Acyl carrier protein from a Clostridiaceae bacterium poses a problem of mixed chemistry. Its surface is rich in carboxylates, and the site considered here, built from helices and loops, sets them among hydrophobic and neutral polar side chains. A binder must cover such a surface while compensating the polar groups it withdraws from water.

Target sequence: MSSQEIFEEIRELIADQLGLEEENITMDSNIIDDLNADSLDIVDIVVTIENEYDISIPDEDAQRLATVGDAVDFIYQQNK

Starting nanobody: EVQLVESGGGLVQAGGSLRLSCVASGIILELVAMAWYRQPPGNERDWVATILAGRIDYADSVKGRFTVSRDNAKNTLYLQMNSLEPEDTATYYCWDEDNEIWGQGTLVTVSS

This is the structural model for those sequences.
Amino acid sequence: MSSQEIFEEIRELIADQLGLEEENITMDSNIIDDLNADSLDIVDIVVTIENEYDISIPDEDAQRLATVGDAVDFIYQQNK
Amino acid sequence: EVQLVESGGGLVQAGGSLRLSCVASGIILELVAMAWYRQPPGNERDWVATILAGRIDYADSVKGRFTVSRDNAKNTLYLQMNSLEPEDTATYYCWDEDNEIWGQGTLVTVSS
């Protein structure tokens, strides 16, 4: 699965979870600072990603996923 | 159609530096997993570095000497090569991992 396809899916997922417009979400978007996610939003996003991509995201790795691009990169590396 | 054009190769003395460029069209480099590879004469292509979003990974043989960067406004990927050694002599390629597209390559020759 290409990194661009992952980005498009993650953008849609985050937009749905946070009630945002996809157009305002970029690779550089900080999930907390730019997209205003709270701690419950982060847990929900991580769980949704784990289920959608059938992967495990340990808490240590989840804490390093600050931007949308960080999430895309993590998913991309798991599917290599 | 995706195109990658490398440039900046040439002849350099050991200990020298070169900066390679890979200009892309048909893709947005920021959204794509990109890599640098090199092919020493008579050998297979070896992985040099990969970049996706803000993450850059390097082969052990080039860590600390080579630096990858990207200029999103120019849609250009760079490879800064410092402290060059004769063993770095190769044709260098940029690689679009998502679309599986190679550039034409640029030759780097490091003389002792």
């Amino acid at each position: 699965m290409s990194s661009q396809e992952i980005f498009e899916e993650i953008r849609e997922l985050i937009a749905d979870q946070l009630g945002l417009e996809e157009e305002n979400i970029t690779m550089d978007s900080n999930i907390i600072d730019d997209l205003n996610a709270d701690s419950l939003d982060i847990v929900d996003i991580v769980v949704t990603i784990e289920n959608e991509y059938d992967i495990s995201i340990p808490d240590e790795d989840a804490q390093r996923l600050a931007t949308v691009g960080d999430a895309v990169d993590f998913i991309y590396q798991q599917n290599k | 159609e995706v195109q990658l054009v490398e440039s900046g190769g040439g002849l350099v003395q050991a200990g020298g530096s070169l900066r390679l460029s890979c200009v892309a069209s048909g893709i947005i480099l920021e959204l794509v997993a990109m890599a640098w590879y090199r092919q020493p004469p008579g050998n297979e292509r070896d992985w040099v570095a990969t970049i996706l979003a803000g993450r850059i990974d390097y082969a052990d043989s080039v860590k600390g000497r080579f630096t990858v960067s990207r200029d999103n406004a120019k849609n250009t990927l760079y490879l800064q090569m410092n402290s060059l050694e004769p063993e770095d002599t190769a044709t260098y390629y940029c690689w679009d991992e998502d679309n599986e597209i190679w550039g034409q390559g640029t030759l780097v020759t490091v003389s002792s």

All structures and binding effects described here come from computation rather than experiment. Numbering runs sequentially along each chain, without an antibody scheme. Substitutions are always in the nanobody, and the residues named as contact partners belong to the target. Each candidate is made from, and compared with, the running best, initially the starting nanobody.

## Candidate 1: L31K, R55L, D98Y

Leu31 in CDR1 lies against Phe7 and Met27, Arg55 in CDR2 pairs with Asp73, and Asp98 in CDR3 hydrogen-bonds to Ser3 and Gln4. Should these substitutions be adopted, the target is predicted to be held more weakly. No reliable pose emerges. Placing lysine on a hydrophobic patch may be costly, but the three effects cannot be separated.

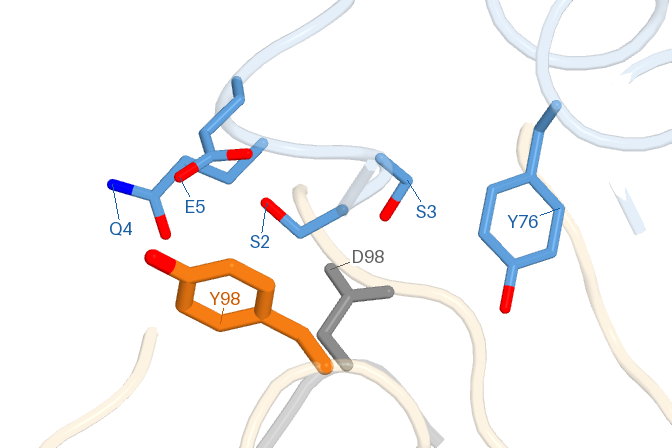
D98Y, overlaid on the earlier pose near target Ser3, Gln4 and Tyr76, with the old side chain gray, the new one orange and target residues blue. Only one of the repeated predictions is pictured each time, with dashes for its possible hydrogen bonds; the text counts only contacts that most of the models share.

## Candidate 2: G54R

Gly54 in CDR2 has no persistent partner. The predicted result of G54R is a large improvement, and it enters the running best. Arginine forms a salt bridge with Asp70, probably exploiting a charge that glycine leaves unused.

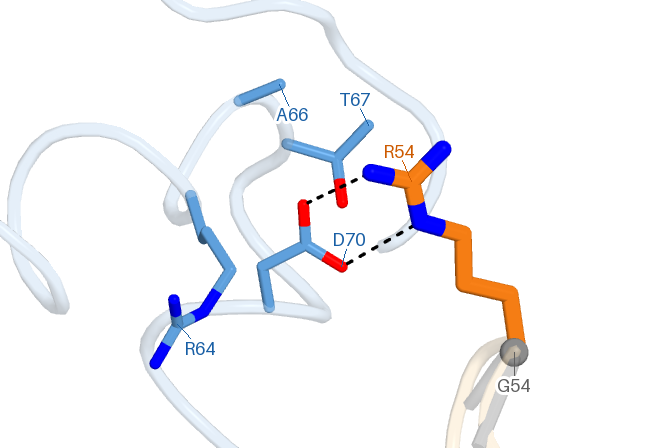
G54R with target Arg64, Thr67 and Asp70.

## Candidate 3: L31D, R54Y

Leu31 rests on Gln4, Phe7 and Met27, while Arg54 pairs with Asp70. In terms of predicted binding, these substitutions are a long step backward. The complex has no dependable pose, plausibly because a carboxylate meets the hydrophobic patch just as the salt bridge is removed.

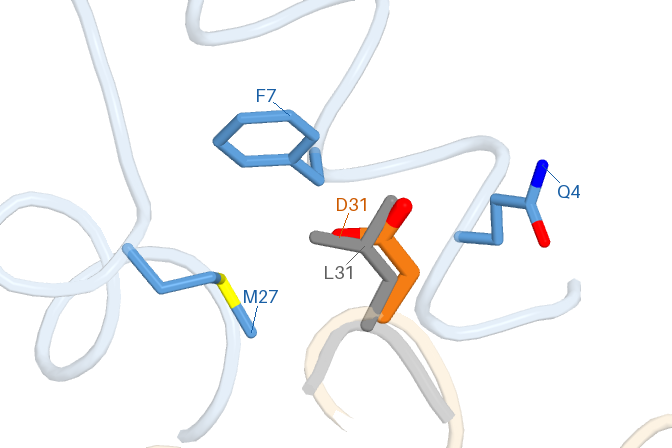
L31D overlaid on the earlier pose, with target Gln4, Phe7 and Met27.

## Candidate 4: L31N, L52Q

Leu31 covers Phe7 and Met27, and Leu52 in CDR2 sits against Ser3, Asp73 and Tyr76. Under this pair of substitutions, computed binding is much worse. The binding mode becomes uncertain; flexible or small amides may replace leucine's packing poorly at either position.

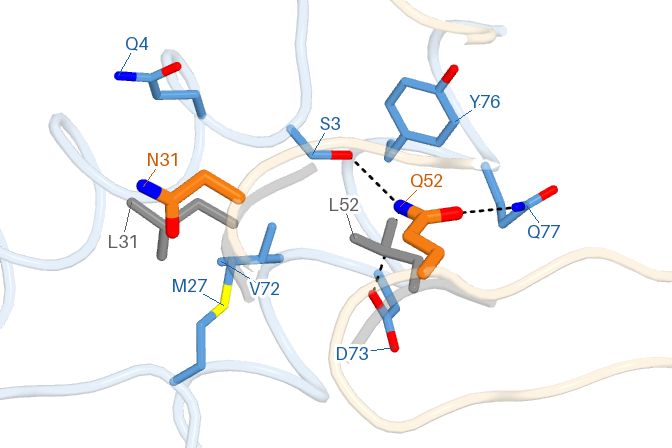
L52Q and L31N with target Ser3, Gln4, Met27, Asp73 and Tyr76.

## Candidate 5: V32A, A33S, R55Y

In CDR1, Val32 grazes Ser3 and Gln4, while Ala33 contacts Tyr76 and bonds to Ser3 through its backbone. Arg55 pairs with Asp73. What these substitutions produce is far weaker predicted binding. Without a credible pose, the loss cannot be assigned to any one of them.

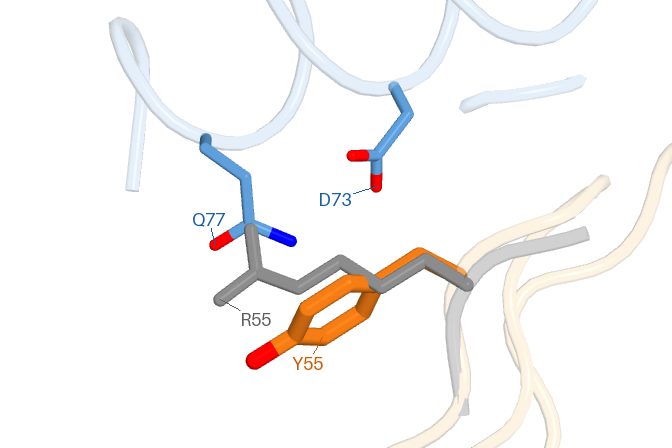
R55Y overlaid on the earlier pose, with target Asp73 and Gln77.

## Candidate 6: L52M

Leu52 lies among Ser3, Asp73 and Tyr76. Against the target, the L52M variant is expected to perform worse than the running best. Methionine contacts Tyr76 and Gln77, and although neighboring CDR2 residues gain contacts, the nanobody's Leu31 and Ala33 lose their backbone bonds to Ser3. The longer side chain seems to shift the interface at CDR1's expense.

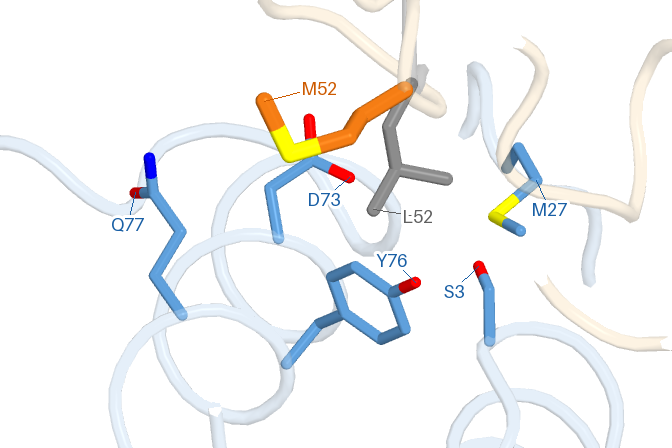
L52M with target Ser3, Asp73, Tyr76 and Gln77.

## Candidate 7: L52N

The same leucine, spanning Ser3, Asp73 and Tyr76, becomes asparagine. Should L52N be adopted, the target is predicted to be held far more weakly. No convincing pose remains. Asparagine probably offers too little packing surface to repay the cost of burying its amide.

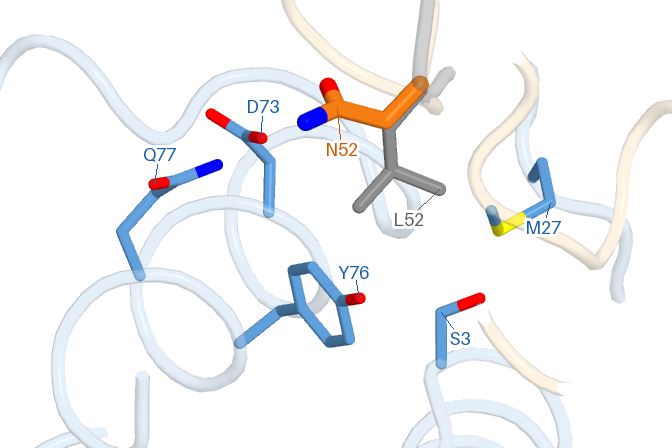
L52N overlaid on the earlier pose, with target Ser3, Asp73 and Tyr76.

## Candidate 8: I28E, V32Y, I56L

Ile28 in CDR1 and Ile56 in CDR2 have no lasting contacts, and Val32 only brushes Ser3 and Gln4. Taken together, these substitutions are a predicted setback. Tyr32 settles against Gln4 and CDR2 gains contacts, but the nanobody's Glu30 leaves Met27 and its Leu31 loses a backbone bond to Ser3. The bulky ring may displace CDR1, although it is not tested alone.

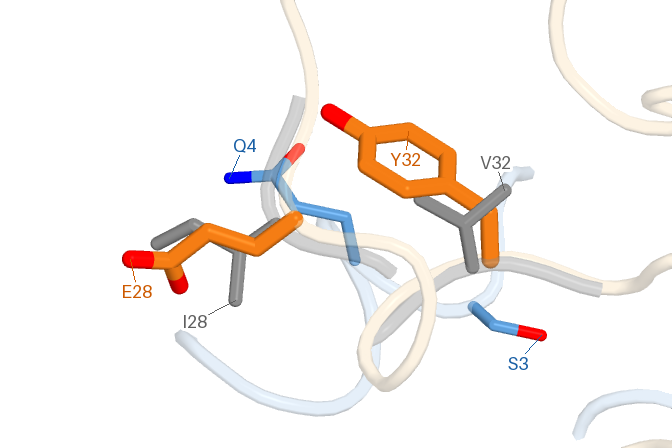
V32Y and I28E with target Ser3 and Gln4.

## Candidate 9: L29I

Leu29 in CDR1 makes no sustained contact. In terms of predicted binding, L29I is neither a gain nor a loss, and it is not retained. Isoleucine likewise stays clear of the target.

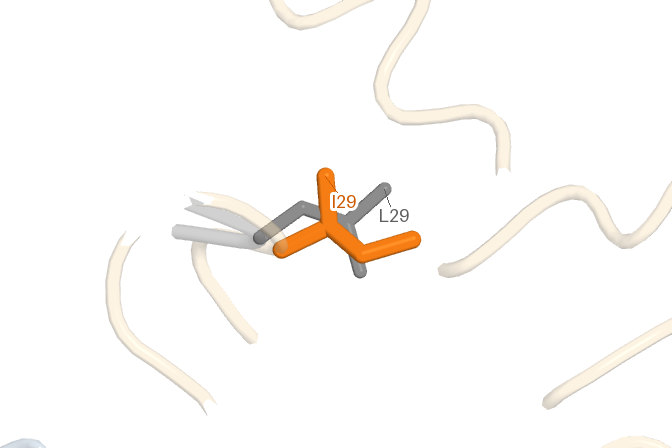
L29I, with no target residue near enough to be drawn.

## Candidate 10: V32R, L52T, E97A

Val32 skims Ser3 and Gln4, Leu52 contacts Ser3, Asp73 and Tyr76, and Glu97 in CDR3 bonds to Tyr76 and pairs with Lys80. Under these substitutions, modelled binding is much worse. The pose is unresolved, perhaps because two partners of Tyr76 shrink at once, though the added arginine may also contribute.

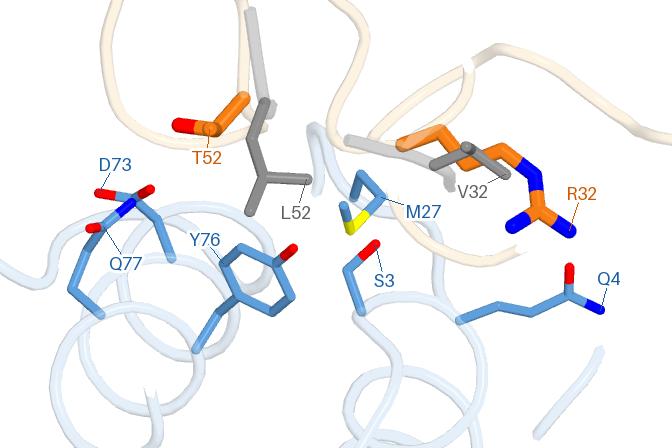
L52T and V32R overlaid on the earlier pose, with target Ser3, Gln4, Asp73 and Tyr76.

## Candidate 11: A33P

Ala33 touches Tyr76 and bonds to Ser3 through its backbone. What A33P produces is essentially unaltered predicted binding, so alanine stays. Proline, which has no backbone NH, loses that bond, and a few neighboring contacts also lapse. Its ring lies against both Ser3 and Tyr76, which may compensate.

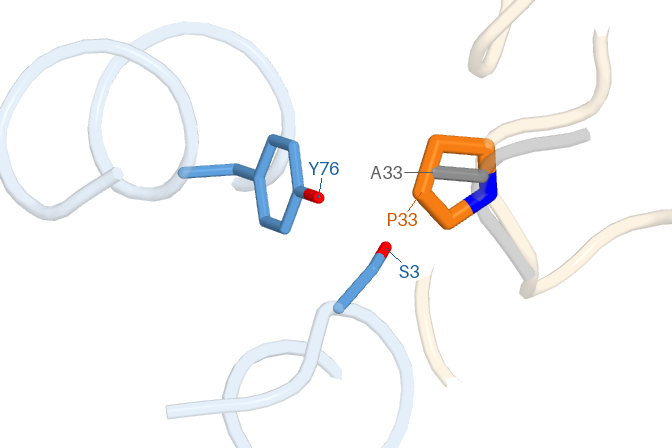
A33P with target Ser3 and Tyr76.

## Candidate 12: L31V, V32S

Leu31 covers Gln4, Phe7 and Met27, with Val32 at the margin of Ser3 and Gln4. This variant is predicted to perform better against the target, and it becomes the running best. Val31 keeps the hydrophobic contacts, Ser32 only skims Ser3, and the nanobody's Asp98 gains a bond to Tyr76 while losing one to the Gln4 backbone. Smaller side chains may let the loops settle differently, but neither can be credited alone.

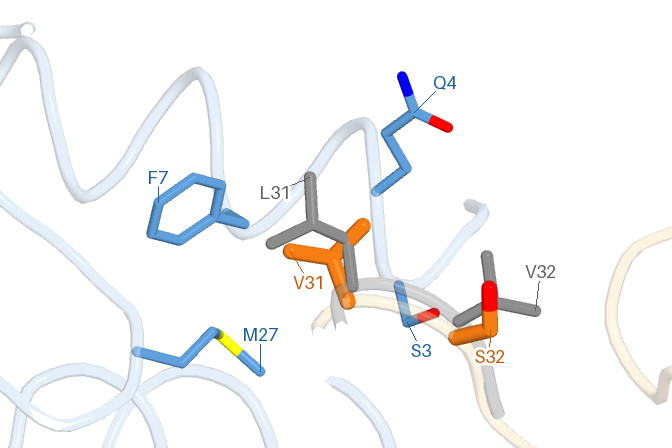
L31V and V32S with target Ser3, Gln4, Phe7 and Met27.

## Candidate 13: I28E, L52H, E97Q

Ile28 has no regular partner, Leu52 lies against Ser3, Asp73 and Tyr76, and Glu97 engages Tyr76 and Lys80. Should these substitutions be adopted, the target is predicted to be held more tightly, and all three are carried forward. His52 preserves leucine's packing, adds Val72, and hydrogen-bonds to Ser3 and Asp73. Gln97 keeps Tyr76 but gives up the Lys80 salt bridge, while Glu28 remains unengaged. A ring that both packs and bonds is a plausible source of the gain, though its effect is not isolated.

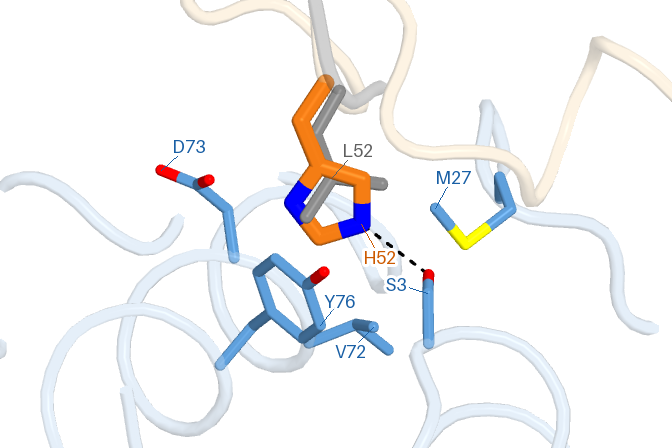
L52H with target Ser3, Val72, Asp73 and Tyr76.

## Candidate 14: E30L

Glu30 in CDR1 rests on Met27 and hydrogen-bonds to its backbone, close to the like charge of Asp28. In summary, E30L is a large predicted setback. Leucine contacts both residues but cannot make the hydrogen bond, which apparently matters more than relieving the repulsion.

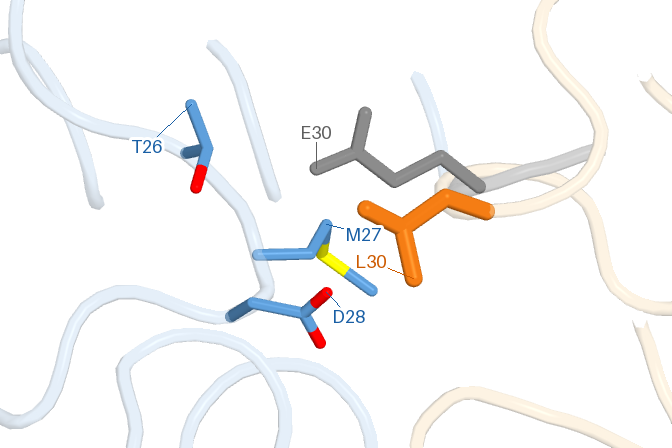
E30L with target Thr26, Met27 and Asp28.

## Candidate 15: R55A

Arg55 lies against Asp73 and forms a salt bridge with it. In terms of computed binding, R55A is level with the running best, which keeps its arginine. Alanine scarcely reaches Asp73. The bridge thus appears dispensable here, perhaps because the nanobody's His52 also bonds to that carboxylate.

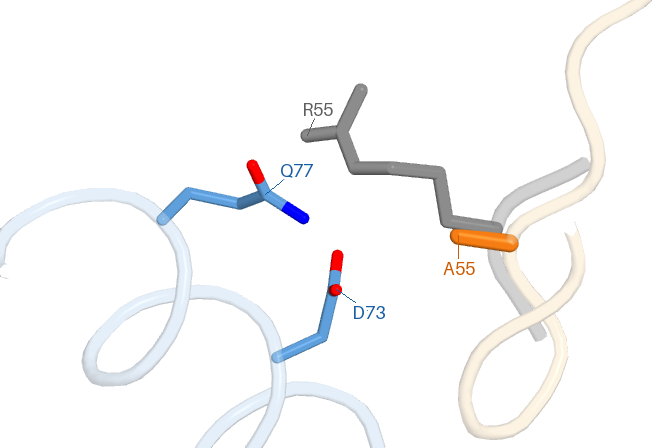
R55A with target Asp73 and Gln77.

## Candidate 16: E30L, R54N, D98P

Glu30 bonds to the Met27 backbone, Arg54 contacts Thr67 and pairs with Asp70, and Asp98 bonds to Tyr76 and the Ser3 backbone. Under these substitutions, predicted binding is far worse. No trustworthy pose is found. E30L is already damaging alone, so the cost of the other two is uncertain.

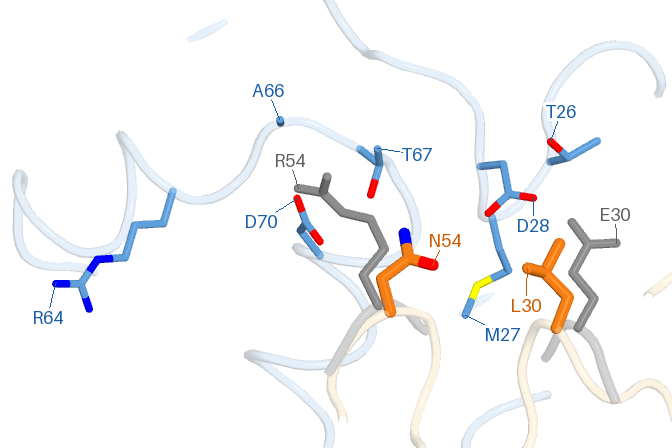
R54N and E30L overlaid on the earlier pose, with target Met27, Asp28, Thr67 and Asp70.

## Candidate 17: E30K, V31I

Glu30 holds the Met27 backbone near Asp28, and Val31 covers Gln4, Phe7 and Met27. What this pair produces is much weaker predicted binding. Lys30 forms a salt bridge with Asp28 but loses the backbone bond, while Ile31 keeps valine's contacts and also presses on Ser3. As with leucine at position 30, the missing bond is a likely cause, although isoleucine may contribute.

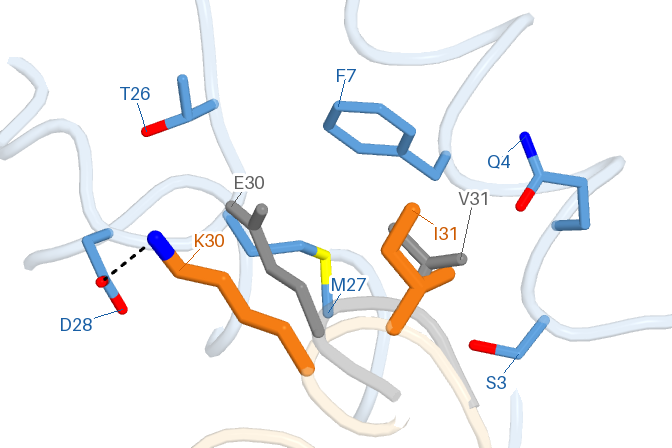
V31I and E30K with target Ser3, Phe7, Met27 and Asp28.

## Candidate 18: A53N

Ala53 in CDR2 sits against Gly69. The A53N variant is expected to perform far worse against the target than the running best. Asparagine reaches Met27 and bonds to the Gly69 backbone, while the nanobody's Arg54 leaves Thr67. These contacts hardly explain so large a loss; crowding is one possibility.

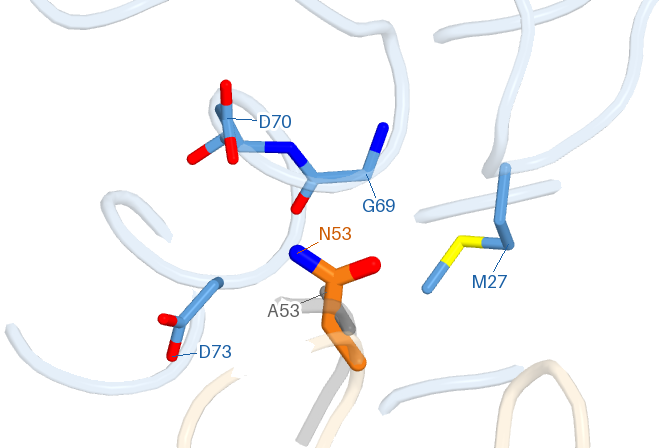
A53N with target Met27, Gly69, Asp70 and Asp73.

## Candidate 19: V31L

Val31 rests on Gln4, Phe7 and Met27 and bonds to Ser3 through its backbone. Should V31L be adopted, the target is predicted to be held about equally tightly, so valine remains. Leucine makes the same contacts. This hints that the gain in candidate 12 owes more to V32S, although the surrounding sequence now differs.

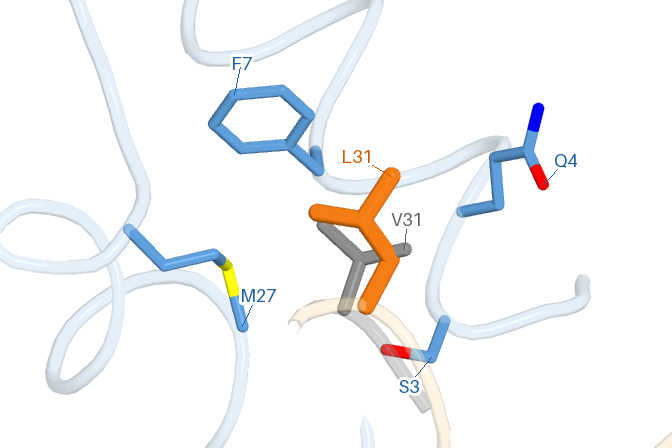
V31L with target Ser3, Gln4, Phe7 and Met27.

## The resulting design

The overall best is candidate 13, carrying I28E, L31V, V32S, L52H, G54R and E97Q. Its interface is modelled with confidence, and its predicted binding is far better than that of the starting nanobody.

Final sequence: EVQLVESGGGLVQAGGSLRLSCVASGIELEVSAMAWYRQPPGNERDWVATIHARRIDYADSVKGRFTVSRDNAKNTLYLQMNSLEPEDTATYYCWDQDNEIWGQGTLVTVSS

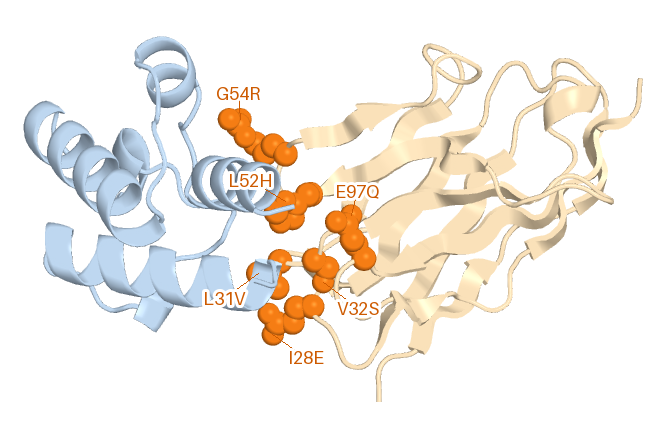
The final complex, with the target pale blue, the nanobody pale orange and side chains that differ from the start as orange spheres.

## Requirements of the site

The predictions favor arginine at nanobody position 54, facing the target's Asp70, and glutamate at 30, bonded to the target's Met27 backbone. They favor valine or leucine at 31 over the target's Phe7 and Met27, and a small residue at 53 against its Gly69. Position 52 appears to need a side chain that packs across the target's Ser3, Asp73 and Tyr76, with histidine adding hydrogen bonds. The nanobody's Gln97 and Asp98 supply polar partners for Tyr76, though neither is tested alone, while position 55 tolerates losing its charge.

The predictions disfavor methionine or asparagine at 52, asparagine at 53 and leucine at 30. On evidence from combined substitutions only, they also disfavor lysine at 30, polar side chains at 31 and bulk at 32. At this site, a new contact is seldom predicted to help when it costs an existing hydrogen bond to the target's backbone at Met27 or pulls CDR1 away from the target's Ser3.